Tuning a minibinder against the PTEN phosphatase domain

The starting design is a 67-residue minibinder that lays two helices against the phosphatase tensin-type domain of Dictyostelium discoideum PTEN.

Target: RRYQKNGYDLDLAYITDNIVAMGFPSEKVEGVFRNPMKDVQRFLDQYHKDHFKVYNLCSERVYDHSKFYGRVGYYPFDDHNAPQFEMIDAFCRDVDAWMKEDSKNIAVIHCKAGKGRTGLMICCWLMYCGMWKNTEDSLRFYAALRTYNQKGVTIPSQIRYVGYFGRSIRES

Starting design: LTKEQKQWLKERYDAMMQAAQKQADFRVADGKMTEKEKKEYLKDALKRTKQDIKDLAKEFEAENAAQ

Backbone model:
């Protein structure tokens, strides 16, 4: 789903008022201009100046972290895969610390397409912060807010790892 | 609107309102929001949710007409 308001046309969606999912912010013109870096920067500076941290989940692409004032968390894993369990935990602790610094803070999470890998991490965060207790509710919520076809996190290994992480939270 | 589109809009509406309620409850419990501020937050969340659903319904109608 796209954000199409106030002159913006971005592959970007608010999952909660402080969690944003988006597609990769690119400077390249290689036939796909889904999220121009300049437009993403302008959007974040206009609506969330000094209160955003960007989380790059791509193992295949990076950008200079100065693009977002050094406020970038790097938690890469391969497309079509689940990350190491410890990386999910580290991601959630990072987001939690950032959110606790200021009530205005938001987390902006992306991979390449901003759906599968991004969805895995967001669903895990939603359970970590206590918004959803079980895995099915977290997955369904993400799909409802990120997509219009109910297909958020679809790769079986990614779905399984959301479940593993949810169980580990409930059992700890 | 198709049956599937209507069901999806209902699920999205319910999800958005449940998230707003949980966010407000967490913030009240954490001392970041008063009960009065919670009421205003939920009132605004309802307005935003209704508008979002209305906008999506229009997008679905336009998509269906293009078929």

Helix 1, from W8 to F26, covers a largely hydrophobic target surface that includes M131, W132, F141 and L145. Polar contacts flank it: binder R27 and Y41 meet target D17, while D52 and E59 on helix 2 form salt bridges with target R1.

All structures and outcomes here are computed predictions, not measurements. Each round mutates the best design so far and is judged against it.

1. Problem: Does W8I+Q18L hurt binding to the target? Solution: No, it is predicted to be essentially neutral, and is not kept. On helix 1, W8 touches target A144, T147, Y148 and Q150, whereas the smaller isoleucine reaches only Q150. L18 rests against target W132, as the glutamine does.

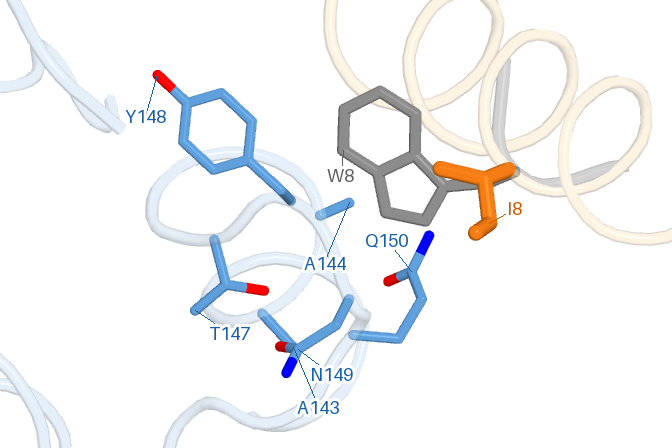
W8I near target A144, Y148 and Q150, with the old side chain gray, the new one orange and target residues blue. Each close-up shows one of several predicted models, with close polar atoms joined by dashes; the text counts only contacts that most of the models share.

2. Problem: Verdict on M16S+Y41H? Solution: Strongly detrimental in the prediction. Originally, M16 lies against target L145 and Y41 hydrogen-bonds to target D17. The shorter replacements may fail to reach these partners, but the variant has no reliable pose, and neither mutation can be blamed individually.

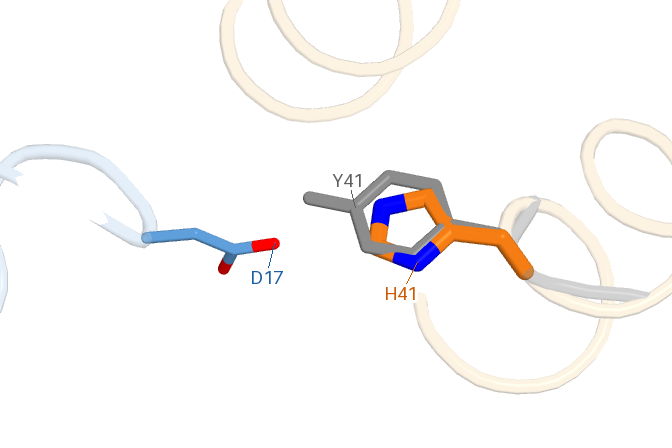
Y41H and target D17, with the old binder overlaid on the new pose.

3. Problem: Would one expect D52Q to bind less well than the best design so far? Solution: Yes, much weaker binding is expected. Glutamine removes a helix 2 charge that pairs with target R1. That attraction may help seat this design, though the new arrangement is too uncertain to inspect.

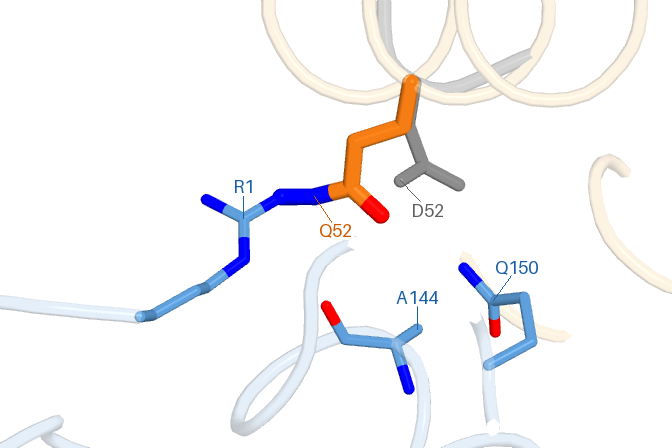
D52Q with target R1, A144 and Q150, the old binder overlaid on the new pose.

4. Problem: How does R12Y+K22V affect the favorability of binding? Solution: It is predicted to fall steeply. R12 hydrogen-bonds to the target backbone at A144 and L145, and K22 does so at M131. Replacing both plausibly loosens helix 1 at two points, but no dependable pose emerges to confirm this.

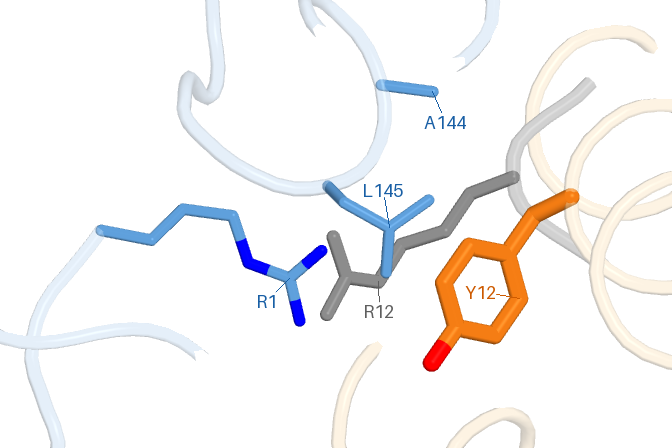
R12Y beside target R1, A144 and L145.

5. Problem: Does W8I alone hurt binding? Solution: No, it is predicted to help, and is carried forward. Isoleucine again touches only target Q150, while binder L56 and E59 take over from F60 against target Y148. Removing the bulky ring may let helix 2 settle differently. Comparison with round 1 suggests that Q18L offsets this benefit.

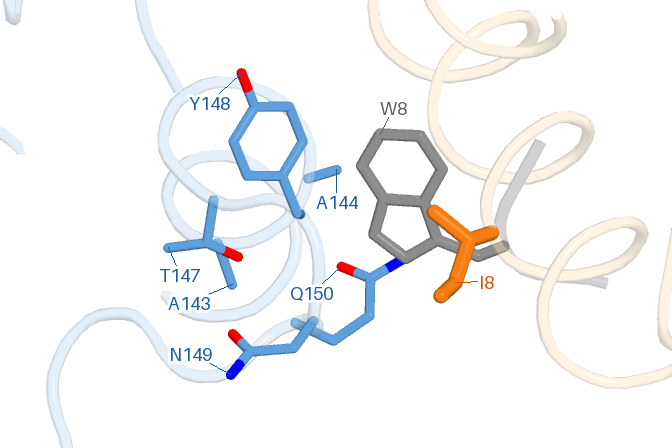
W8I beside target A144, T147, Y148 and Q150.

6. Problem: Verdict on R12K? Solution: Detrimental to predicted binding. Lysine keeps a positive charge near target R1 but loses the backbone hydrogen bonds to target A144 and L145, which probably suit arginine's broader, forked tip. Binder D52 also switches from target R1 to K5.

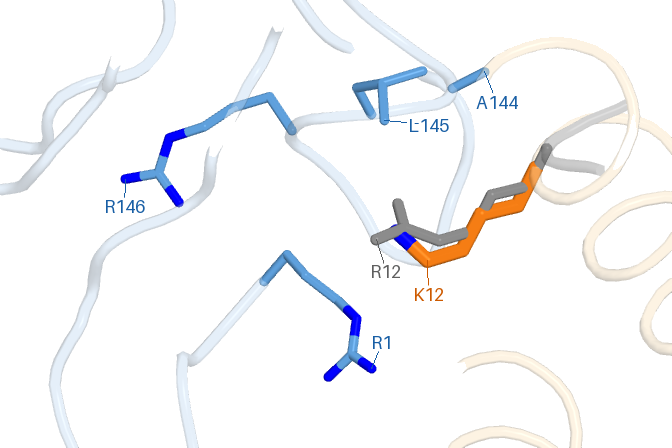
R12K among target R1, A144, L145 and R146.

7. Problem: Should F26M+K58A bind less well? Solution: No, better binding is expected, and both mutations stay. On helix 1, position 26 trades target G130 for C129 while retaining M131, so flexible methionine may fit this patch better than a rigid ring. Position 58 on helix 2 makes no lasting target contact either way, but the credit cannot be divided.

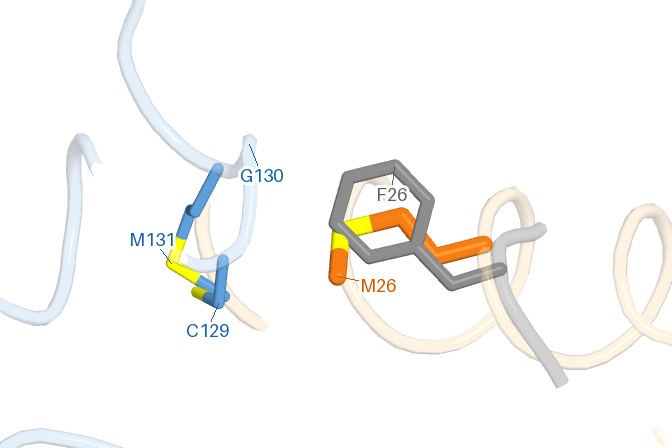
F26M beside target C129, G130 and M131.

8. Problem: What does Q23M+M26H do to the favorability of binding? Solution: It goes down in the prediction. M23 keeps target M131 and adds T16, but H26 only grazes target C129, and binder L56 and E59 lose target R1. A polar ring may be a poor substitute for methionine's packing.

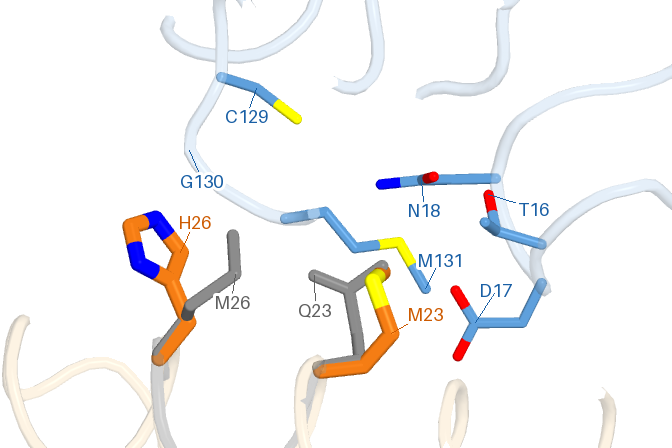
Q23M+M26H with target T16, D17, C129 and M131.

9. Problem: Does binding suffer with M26I? Solution: No, it is computed to be about the same, so M26 stays. Isoleucine gives up target C129 but still meets M131, suggesting that another nonaromatic hydrophobic side chain can serve here.

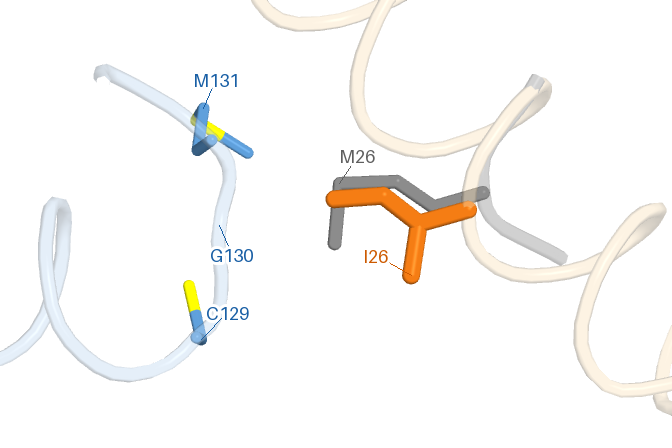
M26I beside target C129, G130 and M131.

10. Problem: Verdict on R12K, now that M26 and A58 are in place? Solution: Detrimental, by prediction. As in round 6, the backbone hydrogen bonds vanish and binder D52 leaves target R1 for K5. Binder M26 also loses target M131, so the disturbance appears to travel along the helix.

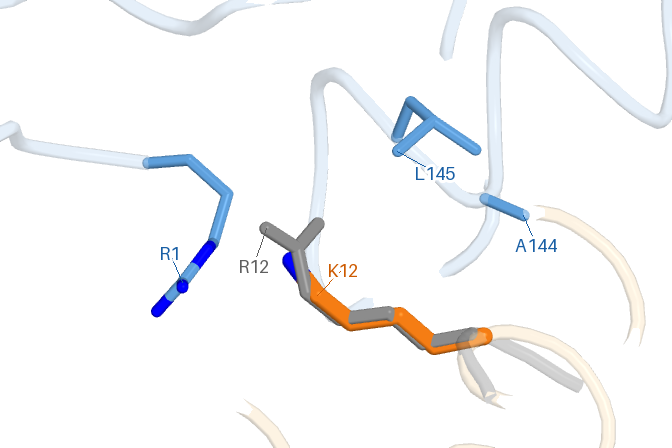
R12K near target R1, A144 and L145.

11. Problem: Would one anticipate weaker binding from R12K+Q18R? Solution: Yes, far weaker binding is predicted. K12 again lacks the backbone bonds, and the bridge from binder D52 to target R1 breaks. Q18R seems to add a penalty, although its preserved contact with target W132 does not explain why.

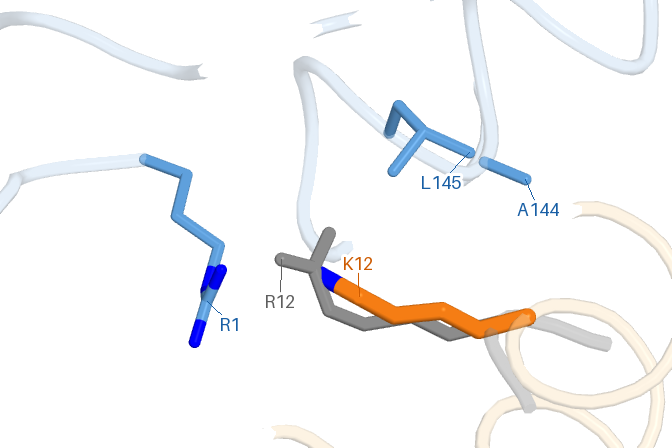
R12K with target R1, A144 and L145.

12. Problem: How is the favorability of binding affected by M26Y? Solution: It is computed to drop sharply. Tyrosine loses target C129 and M131 without finding a stable partner, and binder L56 and E59 let go of target R1. The large, hydroxyl-tipped ring probably fits this loop poorly.

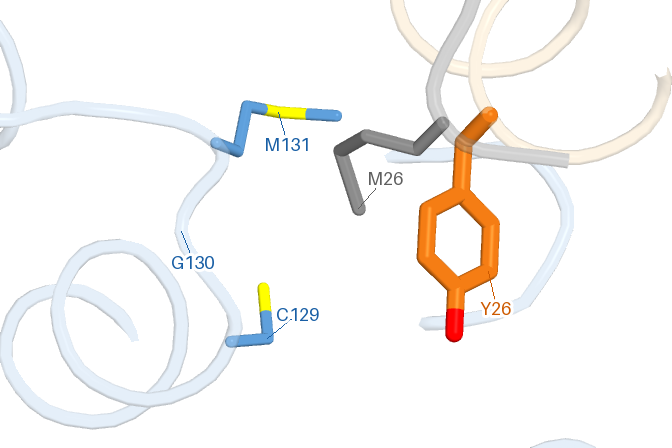
M26Y with target C129, G130 and M131.

13. Problem: Does A19G hurt binding? Solution: No, it helps in the prediction, and joins the best design so far. Alanine sits against target F141, while glycine just brushes F141 and M131. Removing the methyl might ease a tight fit, but glycine usually destabilizes helices, and the contacts leave the gain unexplained.

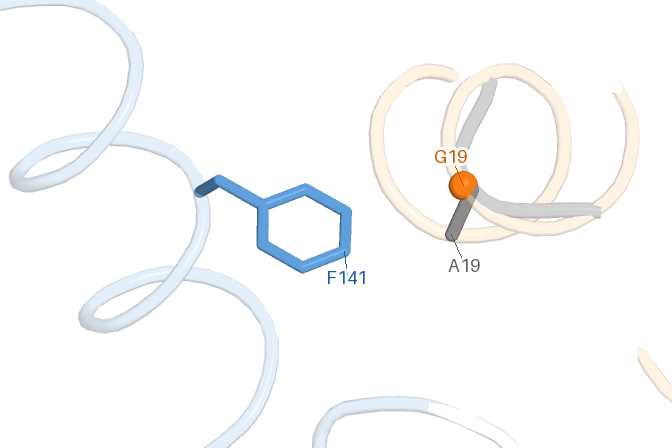
A19G beside target F141.

14. Problem: Verdict on E40Q? Solution: Neutral for predicted binding, and not kept. Neither side chain at this helix 2 position holds a target contact, so its charge probably matters little. Binder Q18 loses target W132 at no evident cost.

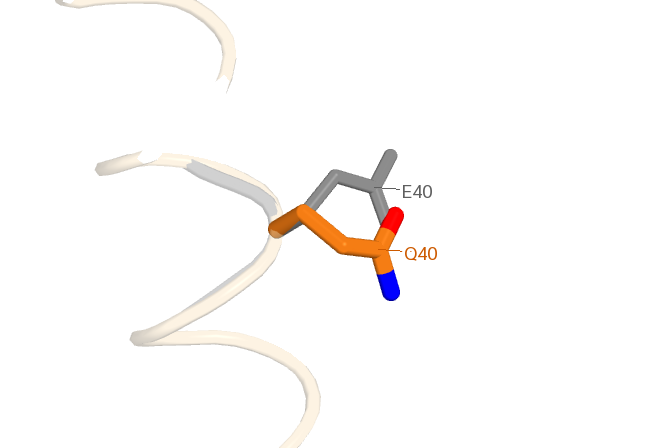
E40Q, with no target residue near enough to draw.

15. Problem: Should Q23M+E59D bind less well? Solution: No, comparable binding is expected, and the design stays unchanged. M23 adds packing against target T16, while the shorter D59 no longer reaches target R1. The effects may cancel, or both may be small.

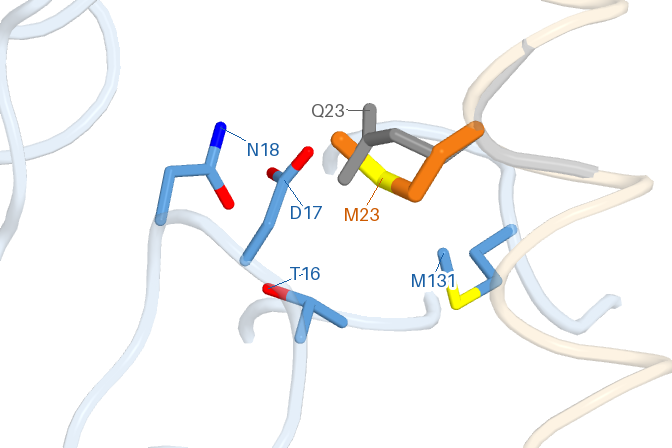
Q23M near target T16, D17, N18 and M131.

16. Problem: How does K22Y+E59Y change the favorability of binding? Solution: It is essentially unaffected in the model, and neither mutation is kept. Y22 moves the backbone hydrogen bond from target M131 to C129, and Y59 exchanges the salt bridge with target R1 for packing against Y148. The new contacts may compensate for the losses, which include those of binder Q23 and M26 with target M131.

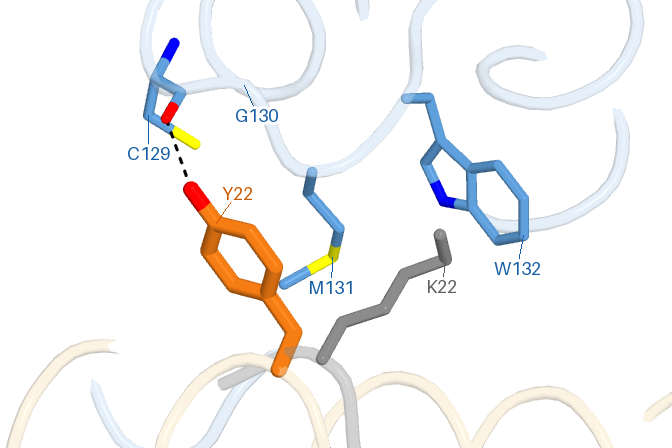
K22Y beside target C129, G130, M131 and W132.

17. Problem: Does R12Y on its own hurt binding? Solution: No, it is predicted to be about neutral, so R12 stays. The backbone bonds and binder D52's salt bridge disappear, but tyrosine lies against target R1 and L145. Unlike lysine, it removes the charge repulsion and preserves packing, which may cover the cost.

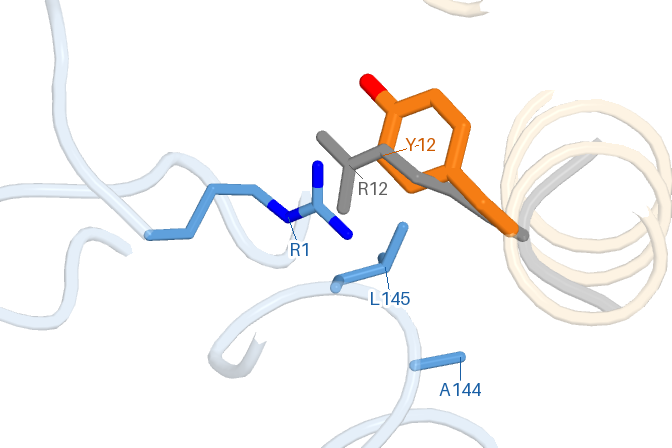
R12Y among target R1, A144 and L145.

18. Problem: Verdict on Q23G? Solution: Detrimental to modelled binding. Glycine scarcely reaches target M131, and binder R27 loses its salt bridge with target D17. A second glycine one turn from G19 may also make helix 1 too flexible.

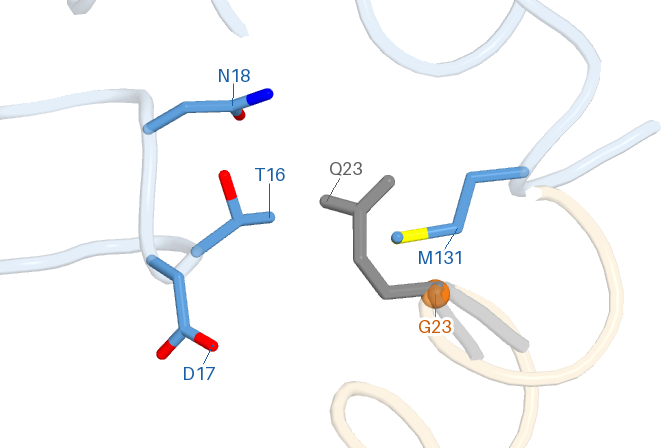
Q23G near target T16, D17, N18 and M131.

19. Problem: Would one expect weaker binding from Q23M alone? Solution: No, similar binding is predicted, and Q23 stays. Methionine retains target M131 and adds T16, while binder Y41 stops packing against target D17. This tolerance suggests that M26H drives the decline in round 8 and that E59D costs little in round 15.

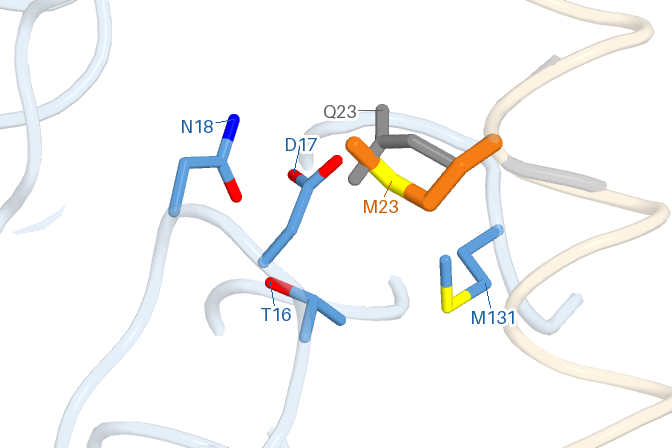
Q23M beside target T16, D17, N18 and M131.

The best design overall is W8I+A19G+F26M+K58A, which ranks far above the start and has a confidently predicted interface.

Final design: LTKEQKQILKERYDAMMQGAQKQADMRVADGKMTEKEKKEYLKDALKRTKQDIKDLAAEFEAENAAQ

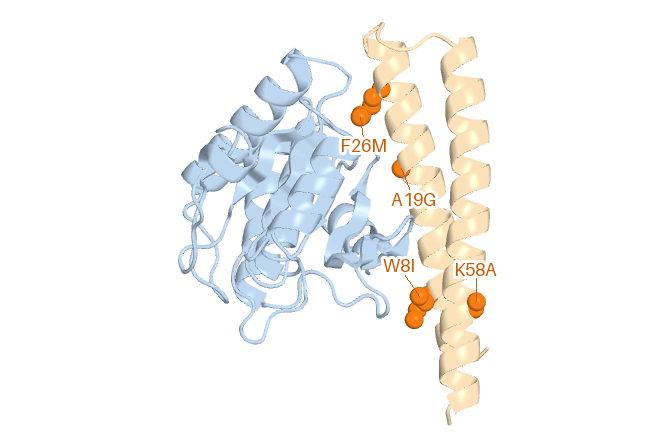
The final complex, with the target pale blue, the binder pale orange and side chains that differ from the start as orange spheres.

So what does this target want? Along binder helix 1, the predictions favor modest bulk: isoleucine at 8, glycine at 19 opposite target F141, and methionine or isoleucine at 26 against target M131. Position 23 does equally well with glutamine or methionine, both of which reach target M131. At 12, arginine supplies backbone hydrogen bonds, and tyrosine is a comparable alternative in the final design.

Around that packing, the predictions favor keeping binder K22 against the target's M131 loop, binder R27 and Y41 at target D17, and an acidic D52 facing target R1, while positions 40 and 59 look more forgiving. They argue against lysine at 12, glycine at 23, tyrosine and probably histidine at 26, glutamine at 52, and the pairs M16S+Y41H and R12Y+K22V.